Reading a Nanobody Interface on Bacterial Protein bS6

One valine on an exposed strand of this target gathers more of the binder around it than any other residue. The target is the small ribosomal subunit protein bS6 from Spirochaetales, and the binder is a nanobody. Residues in both chains are numbered sequentially along the sequences shown, not by an antibody scheme.

Target sequence: MRLYELVCAFRVQEGRDAAGIEAVKQILSDAEAVITSEDDMGDREFAYEVKKETRGRYRLFTVQLNQEKLPGIEEALKLHSEVLRFLFVLKEK

Starting nanobody: QVQLVESGGGLVQAGGSLRLSCAASGFTVSNKTIYWYRQAPGKEREWVAAILSGSGRTEYADSVKGRFTISRDNAKNTVYLQMNSLKPEDTAVYYCYVIVGRSYWGQGTQVTVSA

That valine is V34 of the target. In the starting model, Y35, W47, A50 and L52 of the nanobody all rest against it. Next to it, the target offers strand residues I35 and T36, and a helix carrying E22, K25, Q26 and S29. M1, E32 and A33 lie in loops. The nanobody's third loop (CDR3) covers the helix, while its first two (CDR1 and CDR2) sit over the valine and its neighbors. Every structure here is computed, and every verdict on binding is a prediction drawn from the modeled interface, not a measurement.

Candidate 1. What happens when Y35->M in CDR1 is combined with G101->L in CDR3? Y35 lies against target V34 and I35, and its side chain hydrogen-bonds to the backbone of target A33 and I35. G101 uses its own backbone to hydrogen-bond to target Q26. Result: this candidate is expected to be a much weaker binder than the starting design, which remains the current lead. The model finds no reliable placement, so there are no new contacts to read. Methionine cannot replace tyrosine's hydroxyl, which may be part of the problem, but the two mutations are not separated.

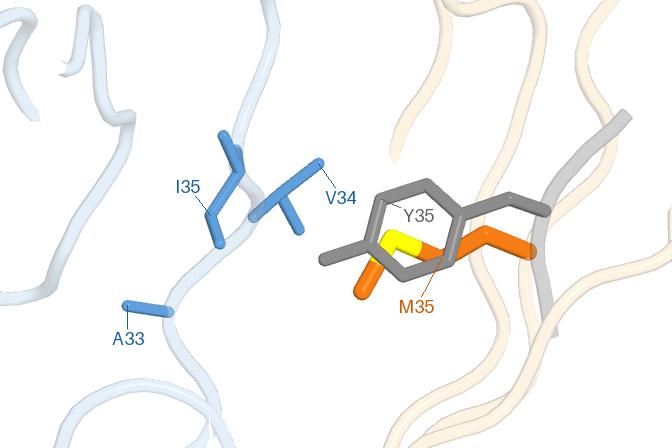
Close-up of Y35->M, with the old side chain in gray, the new one in orange and target residues A33, V34 and I35 in blue. Throughout, dashed lines are the polar contacts of just the one model drawn; only those that persist from model to model count as bonds in the text.

Candidate 2. Can CDR2 take two large aromatics, S53->Y and E59->W? S53 hydrogen-bonds to target E32, while E59 only grazes target M1, V34 and Q64. Result: predicted affinity falls sharply, and the current lead stays. Y53 keeps the bond to E32 and lies against it, and W59 covers V34 and Q64. Elsewhere, Y35 loses its bond to the A33 backbone, Y37 trades the I35 backbone for target E38, and W47 leaves V34. The added bulk probably displaces contacts that were already working, though neither mutation can be blamed alone.

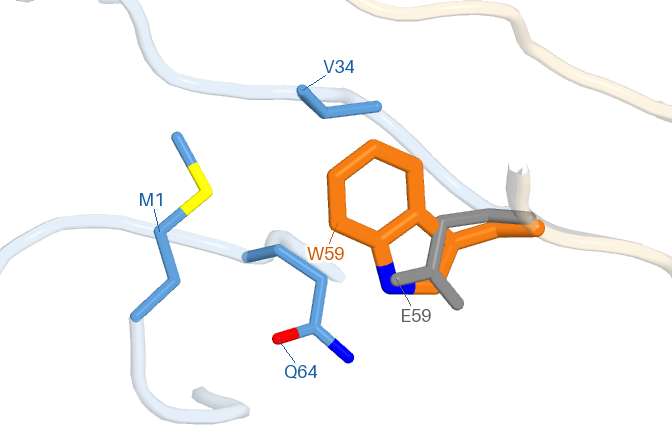
Close-up of E59->W, with the old binder laid onto the new pose and target residues M1, V34 and Q64 drawn.

Candidate 3. How much does one hydroxyl matter? Y35->F, made alone, keeps the aromatic ring and removes the group that hydrogen-bonds to the backbone of target A33 and I35. Result: a much weaker binder is expected, so Y35 stays in the current lead. No dependable pose emerges to show where F35 would sit. The likely reason is the missing hydroxyl, since that is all this mutation takes away.

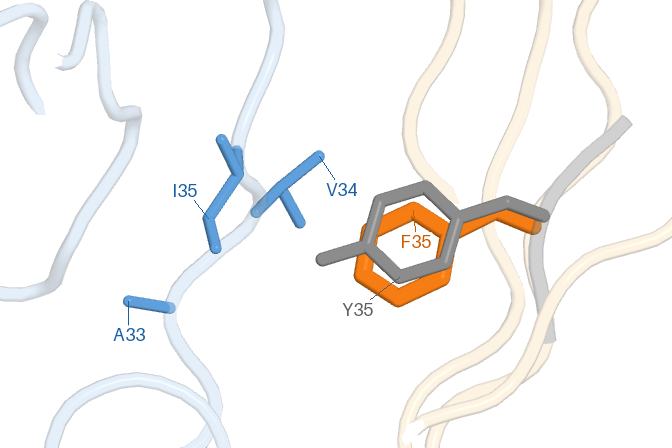
Close-up of Y35->F, with target residues A33, V34 and I35 drawn.

Candidate 4. Does L52 in CDR2 need its side chain? L52->G removes it entirely, and in the current lead that side chain rests on target V34. Result: predicted affinity drops by a large margin, and the mutation is not kept. The model gives no trustworthy contacts for G52. Glycine has nothing with which to cover a hydrophobic valine, which plausibly accounts for the loss.

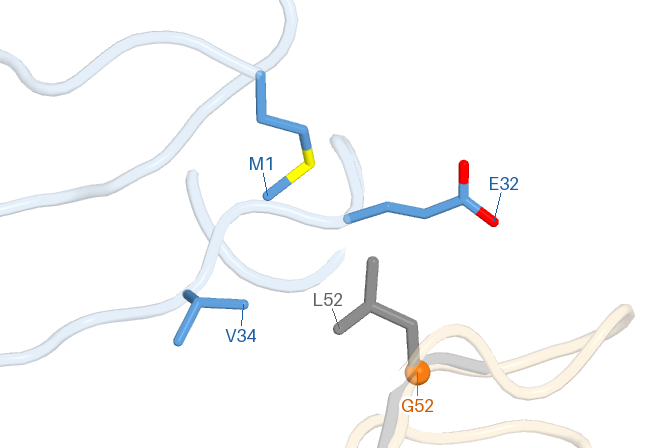
Close-up of L52->G, with the variant laid onto the earlier design's pose and target residues M1, E32 and V34 drawn.

Candidate 5. Will the CDR3 tip accept I99->L together with G101->K? I99 nestles against target K25, Q26 and S29 on the helix, and the backbone of G101 bonds to Q26. Result: the pair is expected to bind much more weakly, leaving the current lead unchanged. The loop's new position cannot be read with confidence. One possible cause is the positive charge of K101 arriving near target K25, but I99->L may contribute just as much.

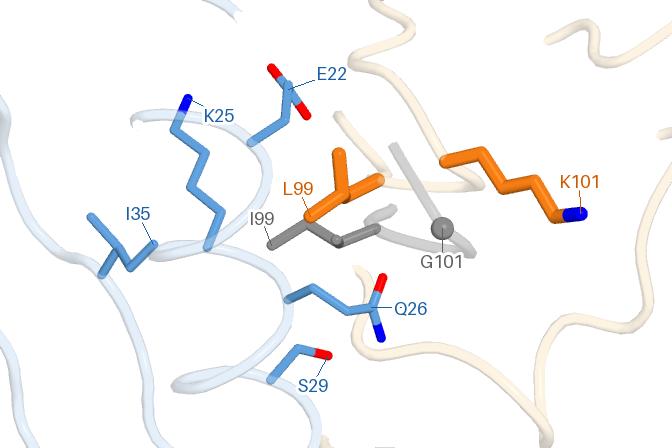
Close-up of I99->L and G101->K, with target residues E22, K25, Q26, S29 and I35 drawn.

Candidate 6. Could a negative charge at the end of CDR3 capture the target's lysine? S103->E is the only mutation. S103 hydrogen-bonds to target E22 twice over, through its backbone and through its side chain. Result: this is predicted to be a weaker binder, and S103 is retained. E103 does form a salt bridge with target K25, but both bonds to E22 are gone, and Y97 loses its own bond to K25. The new acid also sits near target E38, and that repulsion probably offsets some of the gain.

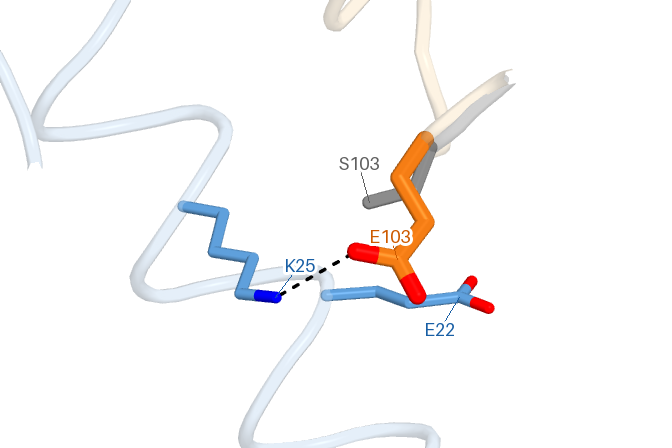
Close-up of S103->E, with target residues E22 and K25 drawn.

Candidate 7. What do E59->T in CDR2 and G101->R in CDR3 do together? E59 has only faint contact with target M1, V34 and Q64, while the G101 backbone bonds to Q26. Result: predicted affinity rises, and both mutations enter the current lead. T59 now sits against V34 and Q64 and hydrogen-bonds to Q64. R101 keeps the backbone bond to Q26, while R57 moves off M1. A small, uncharged threonine seems to suit this mixed patch better than glutamate, but the pair shares the credit.

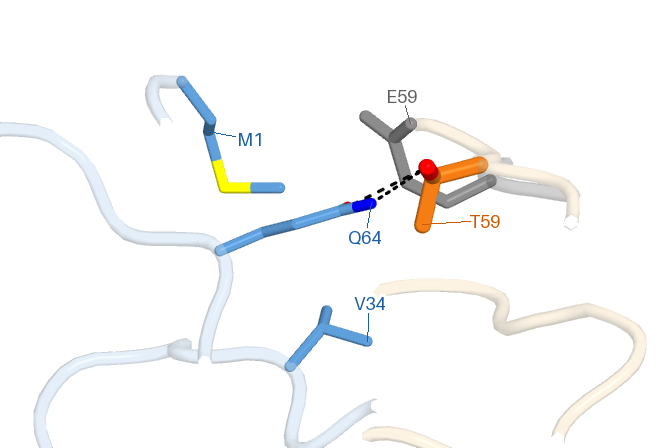
Close-up of E59->T, with target residues M1, V34 and Q64 drawn.

Candidate 8. Can CDR3 do without its tyrosine? Here Y97->S joins V100->I. Y97 hydrogen-bonds to target K25, and V100 just brushes target Q26. Result: a weaker binder is expected, so neither mutation carries forward. S97 and I100 make no lasting contact with the target. S103 picks up a bond to K25 but loses its backbone bond to E22, I99 slips off S29, and Y35 loses the A33 backbone. Serine is probably too short to reach K25 as tyrosine does, though V100->I may also play a part.

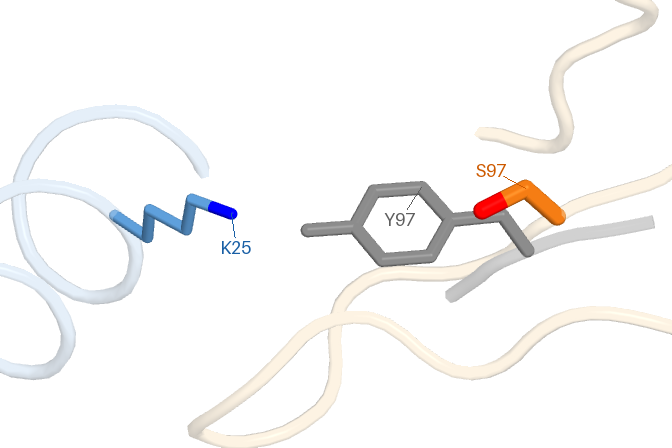
Close-up of Y97->S, with target residue K25 drawn.

Candidate 9. What follows from I34->M in CDR1 plus R101->G, which restores the original glycine in CDR3? I34 does not touch the target, and R101 reaches Q26 only through its backbone. Result: this candidate is predicted to bind more strongly and becomes the current lead, with M34 and G101 in place. The contacts hardly explain it: M34 still touches nothing on the target, and G101 makes the same backbone bond to Q26. The gain belongs to the pair.

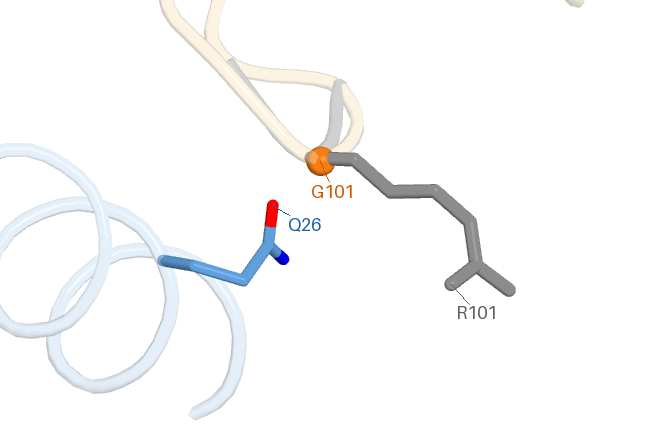
Close-up of R101->G, with target residue Q26 drawn.

Candidate 10. Does phenylalanine fare differently in the improved background, now alongside I99->V? Y35 lies on target V34 and I35 and bonds to the I35 backbone. I99 rests on K25, Q26 and S29. Result: predicted affinity again falls steeply, and the current lead holds. V99 keeps all three of its neighbors. F35 keeps only V34, L52 comes away from V34, and Y97 loses K25. The missing tyrosine hydroxyl is again the likelier culprit, in line with Y35->F on its own, though I99->V is not cleared.

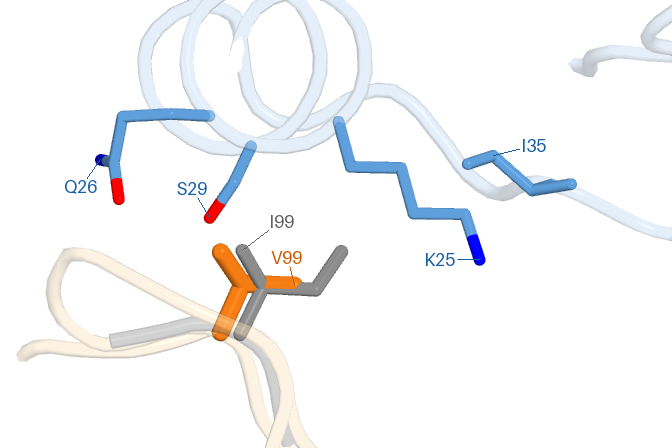
Close-up of I99->V, with target residues K25, Q26, S29 and I35 drawn.

Candidate 11. Is the arginine at position 57 of CDR2 needed? R57->S is made alone, at a point where R57 merely skims target M1. Result: predicted affinity is essentially unchanged, and R57 stays in the current lead. S57 has no stable contact with the target. A side chain that contributes so little probably leaves little to lose.

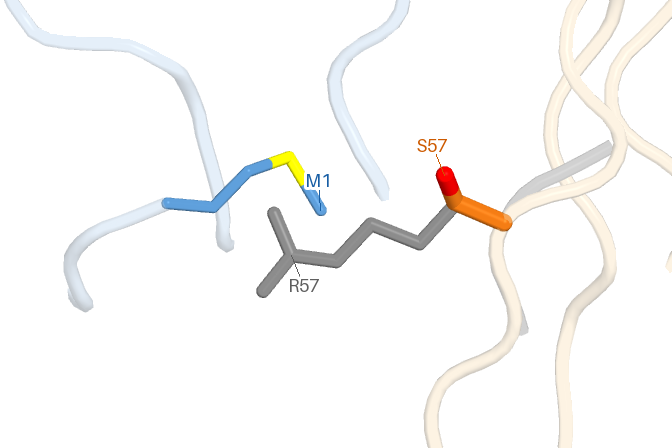
Close-up of R57->S, with target residue M1 drawn.

Candidate 12. What does a greasier residue do at the edge of CDR1? T33->V exchanges a hydroxyl for a methyl group, and T33 has only marginal contact with target V34. Result: this is expected to be a stronger binder, and V33 joins the current lead. V33 now rests against target E32. As the only change, it earns the credit. Valine may simply be more at ease than threonine in a close contact that offers its hydroxyl no partner.

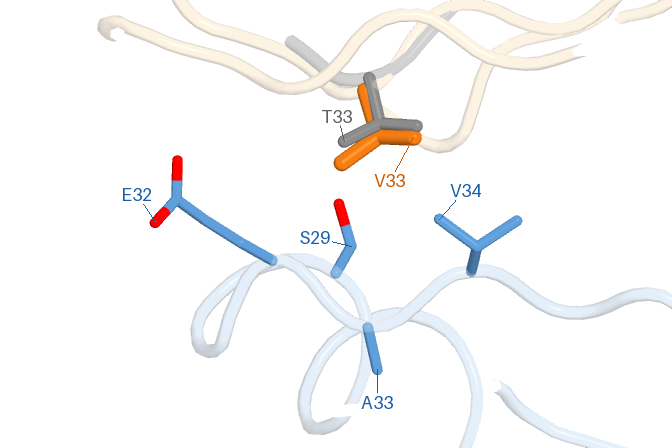
Close-up of T33->V, with target residues S29, E32, A33 and V34 drawn.

Candidate 13. Can histidine stand in for the key tyrosine if L52 also changes? The mutations are Y35->H and L52->M. Y35 covers target V34 and I35 and bonds to the I35 backbone, while L52 now leans on target M1 and E32. Result: a much weaker binder is predicted, and both originals remain. H35 touches only V34, M52 shifts onto V34, and Y97 loses its bond to K25. Histidine is polar, but it is smaller than tyrosine and probably does not reach the I35 backbone. The share due to L52->M is unknown.

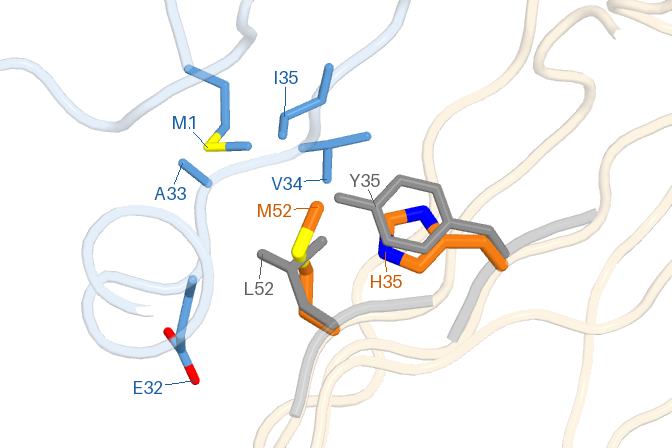
Close-up of L52->M and Y35->H, with target residues M1, E32, A33, V34 and I35 drawn.

Candidate 14. Does R102 in CDR3 earn its place beside an acidic residue? R102->A is a single mutation, and R102 lies against target E22. Result: predicted affinity stays about level, so the current lead is kept as it is. A102 makes only slight contact with E22 and Q26, and framework residue E44 is no longer close to the like-charged target D39. The arginine's contact with E22 probably adds little to the modeled binding.

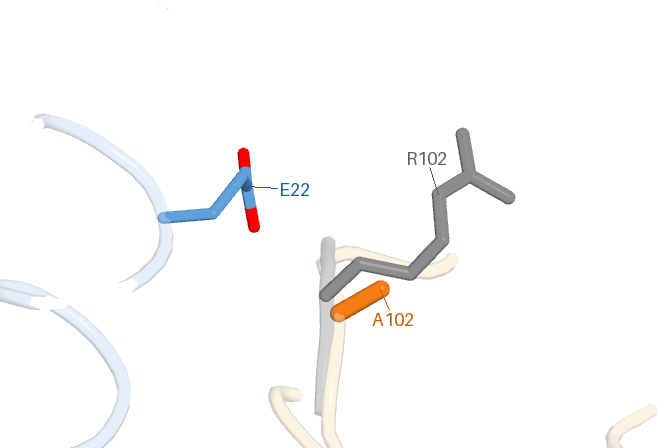
Close-up of R102->A, with target residue E22 drawn.

Candidate 15. Can a strong new charge contact make up for changing Y35? Y35->T is paired with S53->R. Y35 holds target V34 and I35 as before, and S53 hydrogen-bonds to target E32. Result: the candidate is expected to be a weaker binder, and the current lead stands. R53 gains a good deal: a salt bridge with E32, a bond to the backbone of target D30, and contact with both residues. T35, however, touches nothing on the target, and Y97 loses K25. Threonine has a hydroxyl but is probably too short to deliver it.

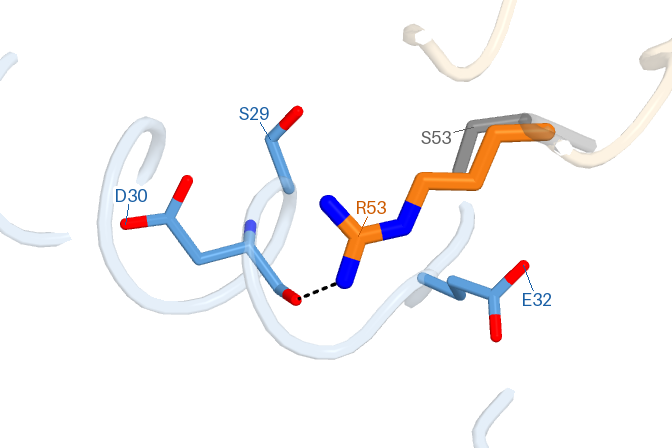
Close-up of S53->R, with target residues S29, D30 and E32 drawn.

Candidate 16. What if two small positions become slightly greasier, S53->A and G101->V? S53 bonds to target E32, and the G101 backbone bonds to Q26. Result: predicted affinity falls, and neither mutation is adopted. A53 has only a light touch on E32, V101 loses the backbone bond to Q26, and I99 no longer rests on Q26. Alanine cannot hydrogen-bond to E32 through its side chain, a likely part of the loss that cannot be separated from the change at 101.

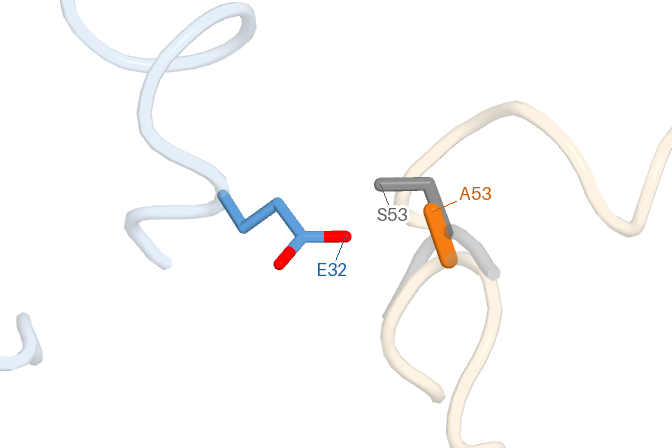
Close-up of S53->A, with target residue E32 drawn.

Candidate 17. What does leucine do at position 101 by itself? In G101->L, the glycine being replaced gives a backbone bond to target Q26. Result: the prediction is a much weaker binder, and G101 stays. L101 still makes that backbone bond, yet the whole pose shifts. A bulky, greasy side chain probably disturbs how the loop sits. Size alone is not the full story, because the long but polar R101 was once part of an improved design.

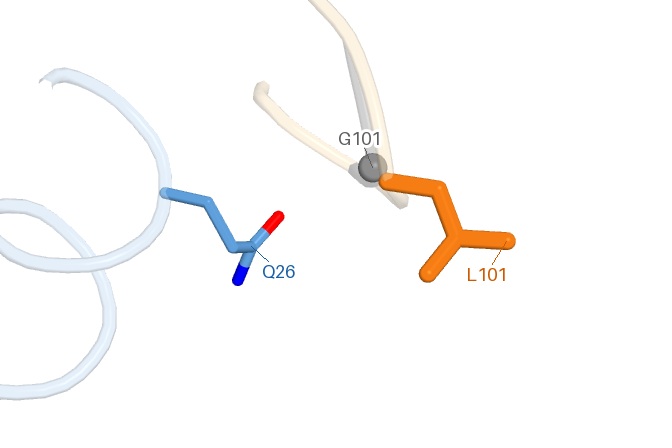
Close-up of G101->L, with target residue Q26 drawn.

Candidate 18. Can T59->N and S103->Y work together? T59 rests on target V34 and Q64 and hydrogen-bonds to Q64. S103 bonds to E22 through both backbone and side chain. Result: predicted affinity falls sharply, and the current lead is unchanged. The model offers no clear pose. Tyrosine is far larger than serine and may not fit against E22, but T59->N could be equally responsible.

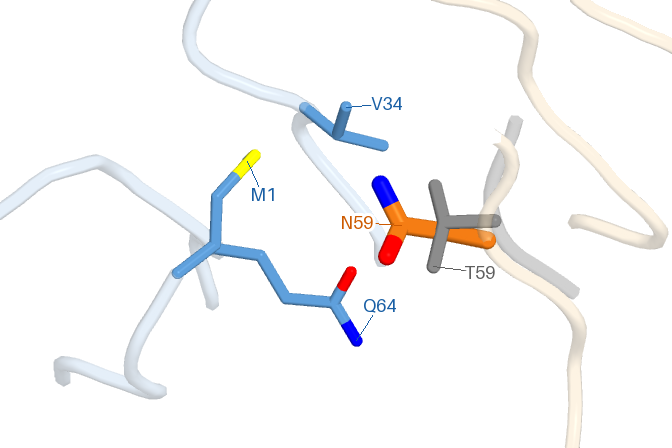
Close-up of T59->N, with target residues M1, V34 and Q64 drawn.

The best design overall is candidate 12. It differs from the start by T33->V, I34->M and E59->T, and is predicted to be a much stronger binder than the starting nanobody.

Final design: QVQLVESGGGLVQAGGSLRLSCAASGFTVSNKVMYWYRQAPGKEREWVAAILSGSGRTTYADSVKGRFTISRDNAKNTVYLQMNSLKPEDTAVYYCYVIVGRSYWGQGTQVTVSA

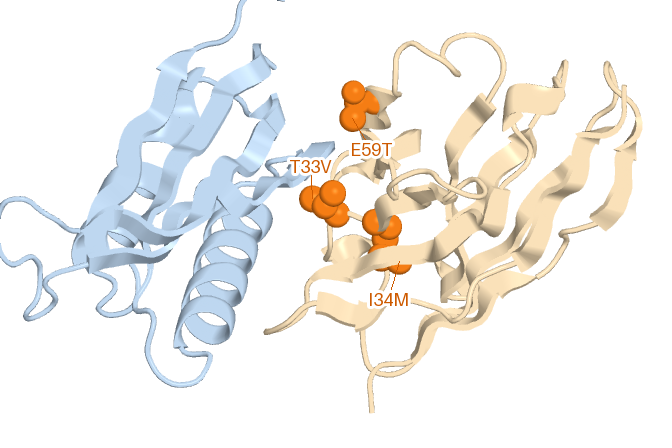
The whole final complex, with the target in pale blue, the binder in pale orange and the side chains that differ from the start as orange spheres.

What does this target want from a binder? The predictions favor a tyrosine at binder position 35, able both to cover target V34 and I35 and to hydrogen-bond to the strand's backbone. Methionine, phenylalanine, histidine and threonine all lower predicted affinity there, although only phenylalanine is tested alone. Position 52 wants a hydrophobic side chain: glycine alone is very costly, while methionine is seen only beside a change at 35. W47 and A50 also rest on V34 but are never varied.

Around this core, small residues do well. Valine at 33 helps by itself. Threonine at 59 suits V34 and Q64 in the model, though it arrived with a second mutation. Serine at 53 pairs with E32, and its tyrosine, arginine and alanine replacements all lose ground, each in company with another change.

On the helix, the predictions favor serine at 103 to bond with E22; glutamate there is weaker even though it gains K25. Y97 appears useful for reaching K25, and I99 for covering K25, Q26 and S29, but neither is tested alone. Glycine at 101 is the safest choice, with leucine clearly harmful.

What to avoid, then, is bulk that shifts the pose, extra negative charge near E22 and E38, and trading the contacts around V34 for gains at the rim. R57 and R102 look open to change, since a small replacement at either leaves predicted affinity about level. Whether any of these designs truly binds remains unknown.